# Editing a nanobody against a DUF3870 domain-containing protein

The starting design is a 113-residue nanobody that sits against a helix and neighbouring loops of its target, a DUF3870 domain-containing protein from Eubacteriales.

Target sequence: MDYSPDTVFITGQARPAKEDAISLVHGVFYLGLIVDRKTGRIEDAQCNTILPMTDRFVHSLIVGKRLVEDMEELEKIIRSRYFALTQRALLASLKDARNQYLNLCRREEKI

Starting nanobody: DVQLVESGGGLVQPGGSLRLSCAASESDFDYVRSAWYRQGPGEQRELVAVILGGIEPQYADSVKGRFTISRDNAKNMVYLLMSNLRPEDTAVYYCNRGRGEPWGQGTQVTVSS

Co-folded model of the target and the binder:
Amino acid sequence: MDYSPDTVFITGQARPAKEDAISLVHGVFYLGLIVDRKTGRIEDAQCNTILPMTDRFVHSLIVGKRLVEDMEELEKIIRSRYFALTQRALLASLKDARNQYLNLCRREEKI
Amino acid sequence: DVQLVESGGGLVQPGGSLRLSCAASESDFDYVRSAWYRQGPGEQRELVAVILGGIEPQYADSVKGRFTISRDNAKNMVYLLMSNLRPEDTAVYYCNRGRGEPWGQGTQVTVSS
Repeated sequence: MDYSPDTVFITGQARPAKEDAISLVHGVFYLGLIVDRKTGRIEDAQCNTILPMTDRFVHSLIVGKRLVEDMEELEKIIRSRYFALTQRALLASLKDARNQYLNLCRREEKI
Repeated sequence: DVQLVESGGGLVQPGGSLRLSCAASESDFDYVRSAWYRQGPGEQRELVAVILGGIEPQYADSVKGRFTISRDNAKNMVYLLMSNLRPEDTAVYYCNRGRGEPWGQGTQVTVSS
């Protein structure tokens, strides 16, 4: 499946607790997002967890949401449905990704 | 394509207040960026305020502390609350969401001395 030319790849990262890092491929929680550039809607998502089931579940929770306007809703969904040691890391990585996306938007504002 | 319609302008005395509104003609596109611009007589259109996704408002120095941009995500509405208006704020005010978007008719704000 090809992504629309209107999408961008945005990443977010977070340092998990030492115990949680064993469940991650690289010891840092890493979240990759395909985001619609104009709206901030998450079109696709993948994290660096070892279990494919974790990746699919996270994907199911966040795809379709807007990275900026829907952050409170995303936090609520994750806190209520993602009971894993990496919960805080996922939330932090989403907020990091939001910041990276906002930085991109700000660069377009400069004259 | 979404067309934006500005409203809420008018004639006001110096020191007065106005609230401008911006509505989309269609609800299916929800751009993260919302901005207000203004154009005075014989001048270029200038950015006045911008808000990204309902957060992080930024303002031109000339209006900082007097103007407040806000966004109602549920209604897809953008507002500009203008307080302590000055004659130099007289302009046609436009809302826009990004590069390449068509401009609306704008709404005239006139601050009489």

Nothing here is measured in the laboratory; structures and binding effects alike are computed predictions. Numbering runs sequentially along each chain and follows no antibody scheme.

In the binder's CDR1 loop, D30 forms a salt bridge with target R66, and R33 forms one with target E109. Binder Y31 rests against target K38 and hydrogen-bonds to it, while binder V32 makes a backbone-to-backbone hydrogen bond with that lysine and touches target V68 and Y101.

In CDR2, L52 lies against target L102 and C105, I55 meets target V68, and E56 pairs with target R106. Framework R71 adds a salt bridge to target E69. Every edit is made in the binder, and each mutant is compared with the reference, the best design so far.

## 1. I to V at position 55

What this edit does is sharply reduce predicted binding. I55 leans on target V68, and valine is one carbon smaller. The mutant cannot be placed reliably on the target, so its contacts cannot explain the size of the loss.

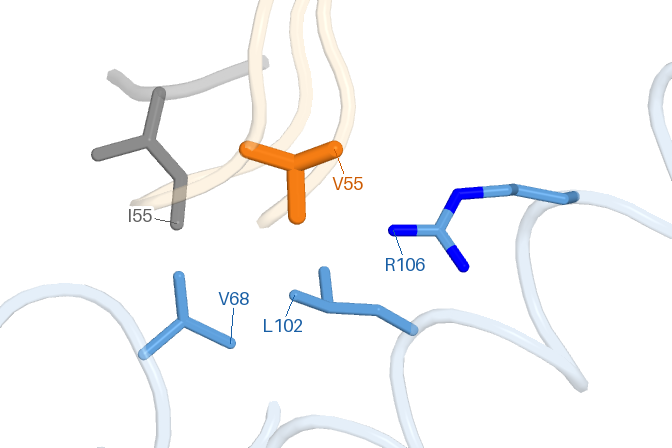
I to V at position 55, overlaid on the reference pose, with the old side chain gray, the new one orange and target V68, L102 and R106 blue. These views use one predicted model apiece and draw its polar contacts as dashes; the text follows the consensus of the predictions, so the two can differ.

## 2. Y to D at position 31

With this edit, the binder is predicted to hold the target far less firmly. Aspartate could in principle pair with target K38, but no dependable arrangement emerges. Charge seems a poor substitute for the ring that lies against the lysine.

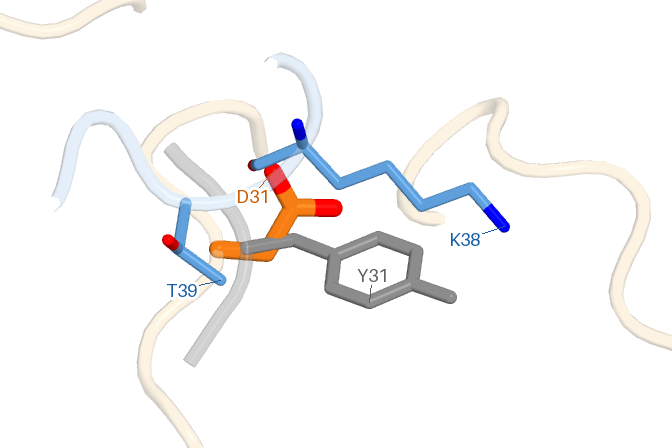
Y to D at position 31, overlaid on the reference pose beside target K38 and T39.

## 3. I to P at position 55

As modelled, this edit is a large loss for binding. Proline removes the branched side chain touching target V68 and constrains the CDR2 backbone. Either could matter, as the mutant's placement is uncertain.

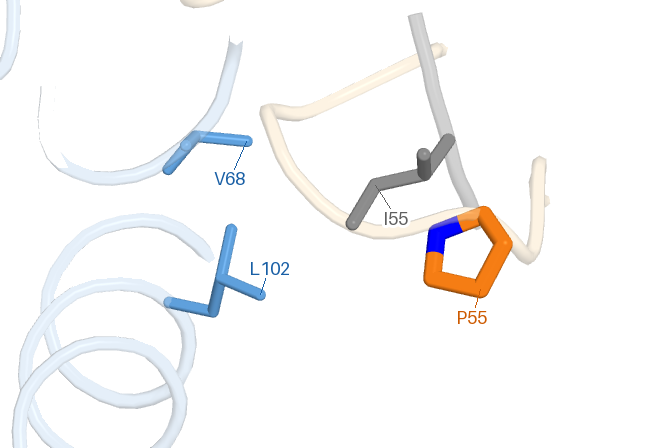
I to P at position 55, overlaid on the reference pose near target V68 and L102.

## 4. L to Q at position 52

Grafting this edit onto the reference greatly loosens its predicted grip. No convincing complex results, perhaps because a polar amide suits target L102 and C105 less well than nonpolar leucine does.

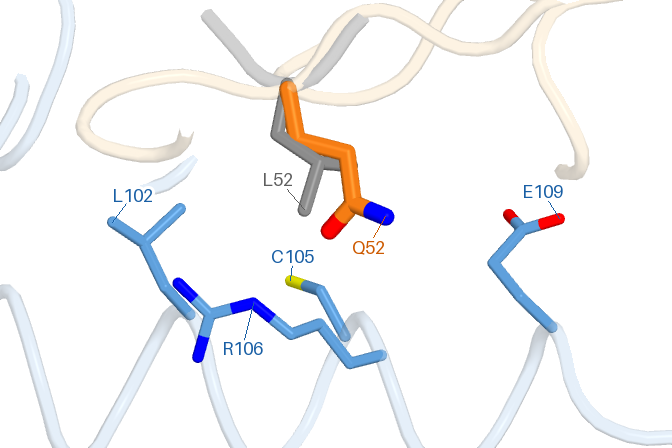
L to Q at position 52, overlaid on the reference pose near target L102, C105, R106 and E109.

## 5. G to L at position 53 and I to Y at position 55

The effect of this pair is to cut predicted binding sharply. G53 only grazes target V68 and E69, and I55 rests on the same valine. Both edits add bulk, but the mutant's placement is unresolved and neither can be blamed individually.

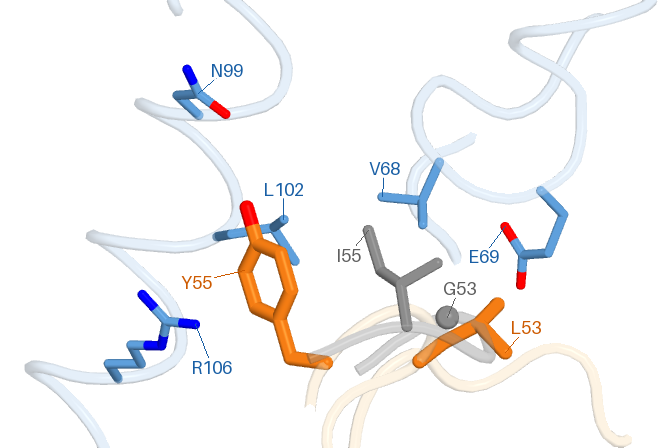
G to L at position 53 and I to Y at position 55, with target V68, E69 and L102.

## 6. L to V at position 52

With valine here, the binder is expected to hold the target much less firmly. Valine is nonpolar but shorter, and may fail to reach target L102 and C105; there is no trustworthy pose to confirm this.

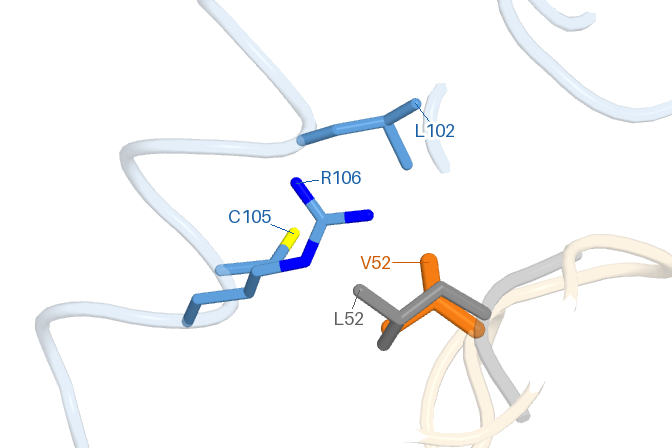
L to V at position 52, with target L102, C105 and R106.

## 7. F to T at position 29

By prediction, this edit is a gain for binding, and the mutant becomes the reference. Neither residue at this CDR1 position keeps contact with the target. Elsewhere, binder V50, Q58 and R99 now touch target E109, R106 and E108, respectively, which suggests an indirect effect on how the nanobody sits.

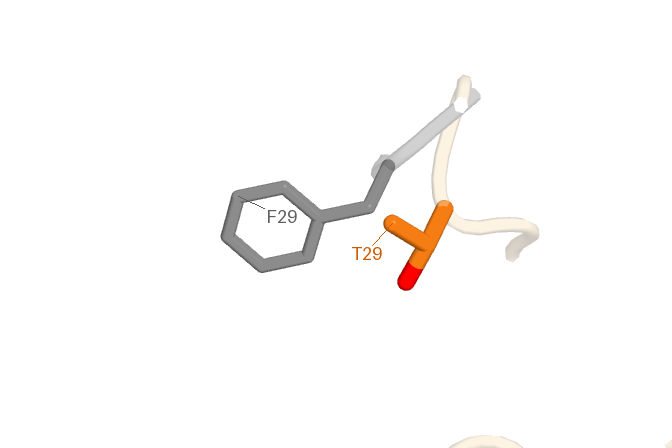
F to T at position 29, with no target residue near enough to draw.

## 8. G to D at position 54

Adding this edit to the reference loosens its predicted grip. Neither residue steadily engages the target, so contacts offer no explanation. CDR2 may need a backbone shape that glycine adopts more easily.

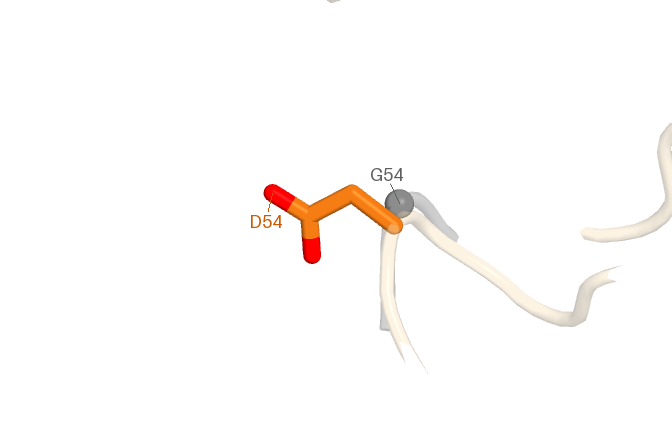
G to D at position 54, with no target residue in range.

## 9. Y to N at position 31

What asparagine does here is greatly weaken predicted binding. The ring against target K38 is gone, and the mutant finds no reliable position. As with aspartate, a small polar group apparently cannot replace that broad surface.

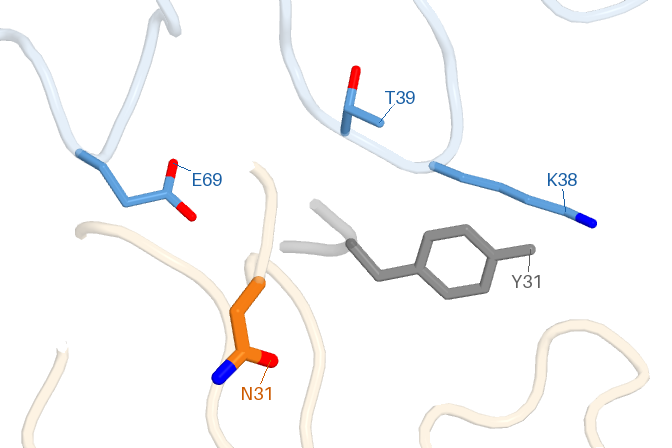
Y to N at position 31, overlaid on the reference pose near target K38, T39 and E69.

## 10. V to R at position 50

With this CDR2 edit, the binder is predicted to hold the target less firmly. Valine rests against target E109; arginine instead hydrogen-bonds to its backbone, and binder Y37 also bonds to that glutamate. However, binder Q58 leaves target R106, and binder R99 loses both its contact with target E108 and its salt bridge to target E109. These losses plausibly outweigh the new bonds.

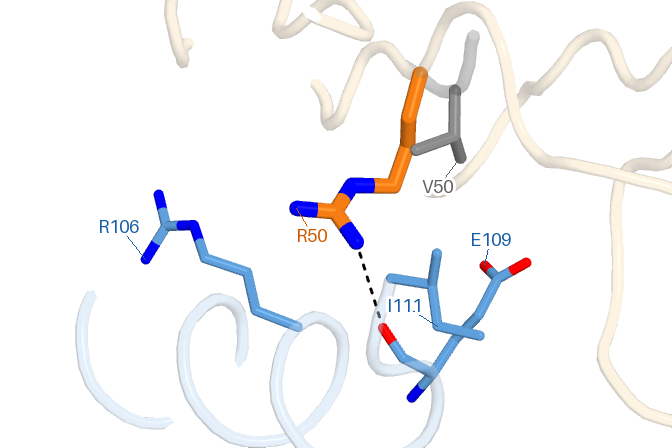
V to R at position 50, with target R106, E109 and I111.

## 11. D to Y at position 30 and I to A at position 55

Together, these edits are a predicted loss for binding. Y30 lies against target R66 and E69 but gives up aspartate's salt bridge to the arginine. A55 loses target V68 and merely brushes target R106.

The changes spread: binder V32 exchanges target V68 for T39, binder L52 exchanges target L102 for R106, binder Q58 reaches target I111, and binder E56 loses its salt bridge. Each edit's share is unknown.

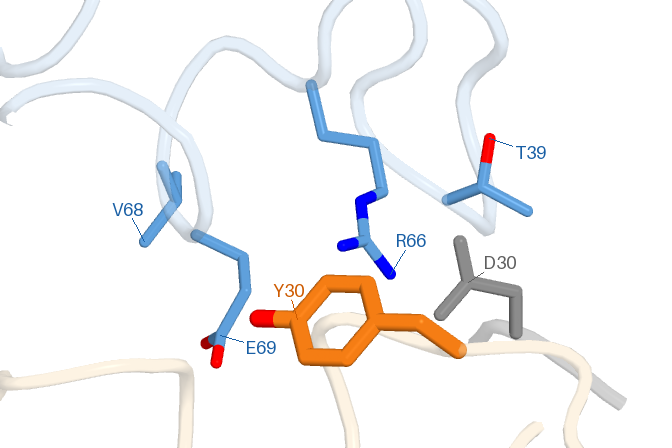
D to Y at position 30, with target T39, R66, V68 and E69.

## 12. G to T at position 98

Grafting this edit onto the reference improves its predicted grip, so T98 is carried forward with T29. Neither residue has a lasting target contact. Threonine might steady CDR3, but the contacts leave the gain unexplained.

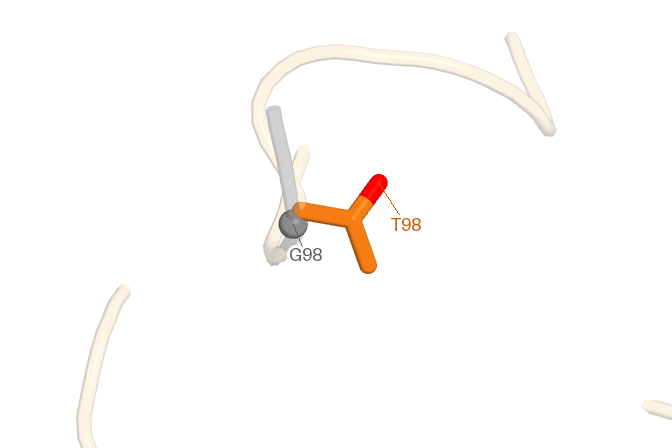
G to T at position 98, with no target residue close enough to show.

## 13. D to N at position 30

The effect of this edit is to reduce predicted binding. In the current reference, D30 forms salt bridges with target R41 and R66, whereas asparagine only skims target T39 and R66. Because the two side chains are similar in size, the lost charge is the likely cause.

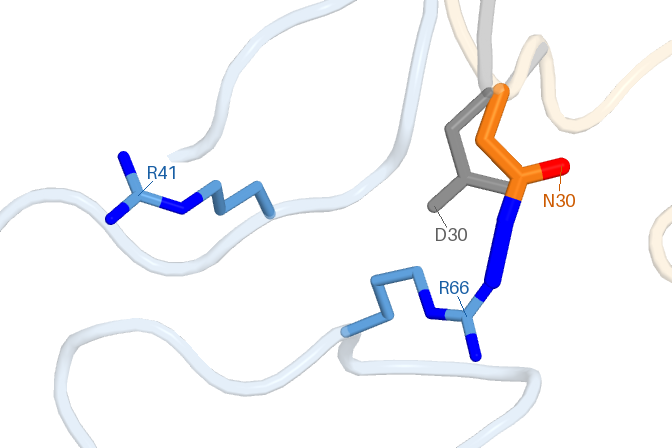
D to N at position 30, with target R41 and R66.

## 14. G to D at position 53

With aspartate here, the binder is expected to hold the target far less firmly. Glycine sits just beside target V68 and E69, where an acid could bring crowding and charge repulsion. No credible pose is available to test either idea.

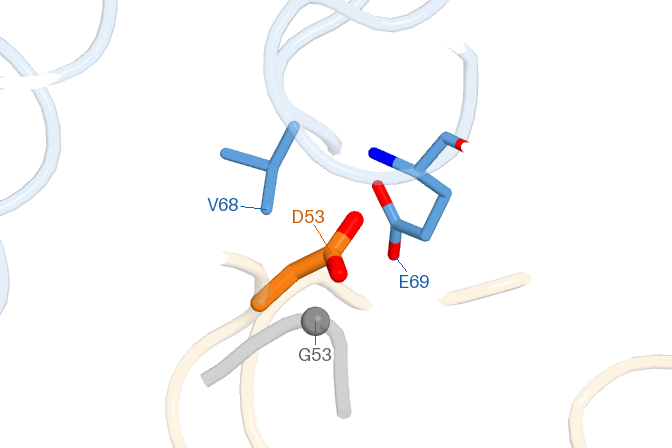
G to D at position 53, overlaid on the reference pose beside target V68 and E69.

## 15. I to Y at position 55

On its own, this edit is a large loss for predicted binding. The mutant's placement is uncertain, but with valine and proline also faring badly, the site beside target V68 seems to prefer isoleucine's particular shape.

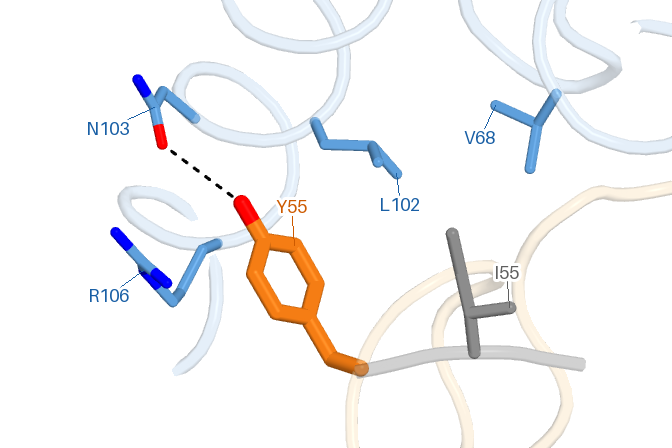
I to Y at position 55, with target V68, L102, N103 and R106.

## 16. G to F at position 53

Adding this edit to the reference greatly loosens its predicted grip. Where glycine makes only glancing contact, phenylalanine presses against target V68, Y101, L102 and C105. Yet binder V32 loses target V68 and Y101, and binder L52 trades target L102 for R106. The ring appears to displace its neighbours from a surface they already cover.

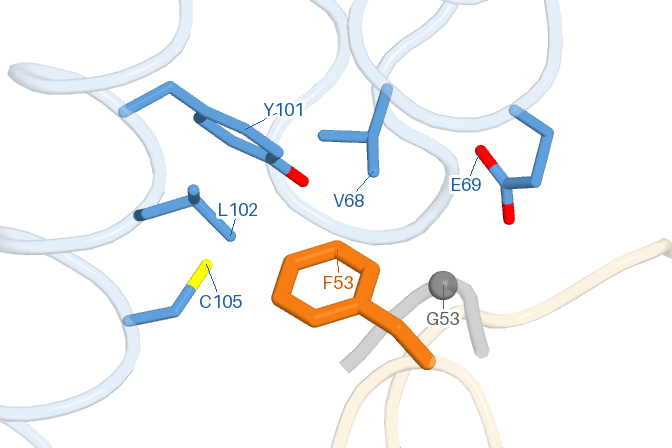
G to F at position 53, with target V68, Y101, L102 and C105.

## 17. L to W at position 52 and R to H at position 99

What this pair does is boost predicted binding, and both edits join the reference. W52 keeps leucine's contacts with target L102 and C105 and extends to target R106 and E109. H99 replaces arginine's salt bridges to target E108 and E109 with a hydrogen bond to the latter, and binder R33 no longer lies against that residue. Tryptophan's wider coverage is a plausible cause, but neither edit is tested alone.

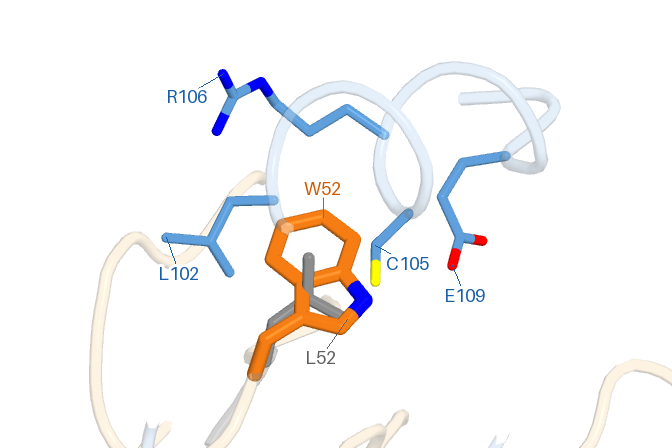
L to W at position 52, with target L102, C105, R106 and E109.

## 18. D to T at position 30 and H to L at position 99

With these edits, the binder is predicted to hold the target much less firmly. They remove the charge pairing with target R41 and the group that hydrogen-bonds to target E109. The complex cannot be modelled with confidence, and the two effects cannot be separated.

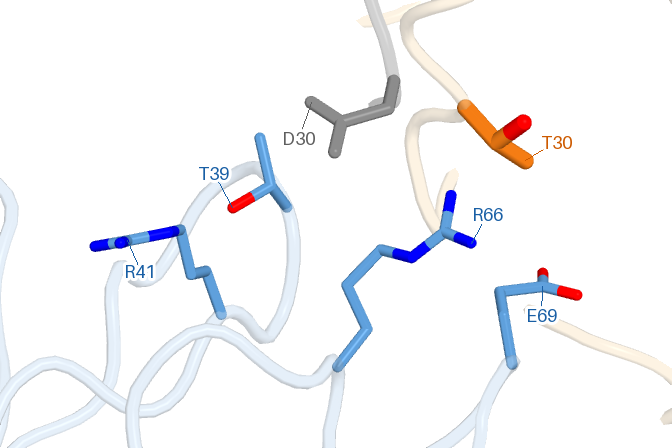
D to T at position 30, with target T39, R41, R66 and E69.

## 19. Y to F at position 31

As computed, this edit is essentially neutral for binding, and the reference keeps tyrosine. Both rings rest against target K38, suggesting that the ring matters more than the hydroxyl.

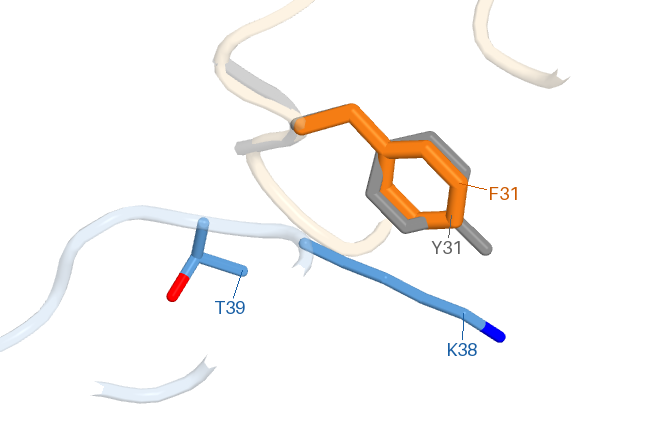
Y to F at position 31, with target K38 and T39.

## The final design and what the target favors

The best design is mutant 17, which carries F to T at position 29, L to W at position 52, G to T at position 98 and R to H at position 99. Its predicted binding is far better than that of the start, with moderate confidence in the modelled interface.

Final nanobody: DVQLVESGGGLVQPGGSLRLSCAASESDTDYVRSAWYRQGPGEQRELVAVIWGGIEPQYADSVKGRFTISRDNAKNMVYLLMSNLRPEDTAVYYCNRTHGEPWGQGTQVTVSS

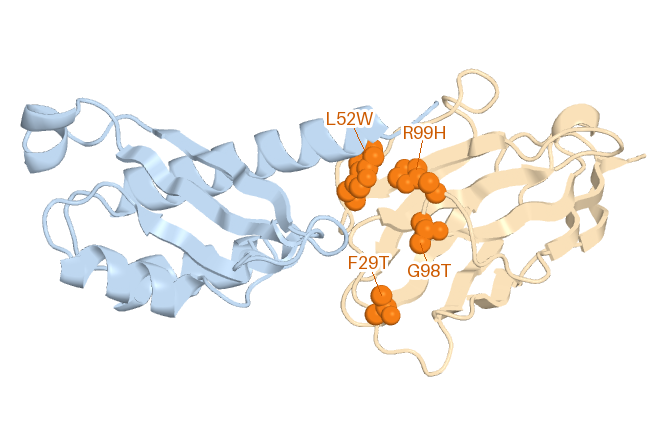
The final complex, with the target pale blue, the binder pale orange and side chains that differ from the start as orange spheres.

The predictions favor a nonpolar centre, with binder V32 and I55 against target V68 and a large hydrophobic side chain at position 52 across target L102 and C105. Tryptophan there, together with histidine at position 99, fares best. They also favor an aromatic ring at position 31 for target K38 and a negative charge at position 30 near target R41 and R66. Binder R33, E56 and R71 supply salt bridges to target E109, R106 and E69, although these positions, like V32, are never varied.

Away from direct contact, threonine is favored at positions 29 and 98. The predictions argue against replacing I55 or the glycines at 53 and 54, putting small polar residues at 31, using a shorter or polar substitute for leucine at 52, and placing arginine at 50, where new contacts come at the expense of existing ones.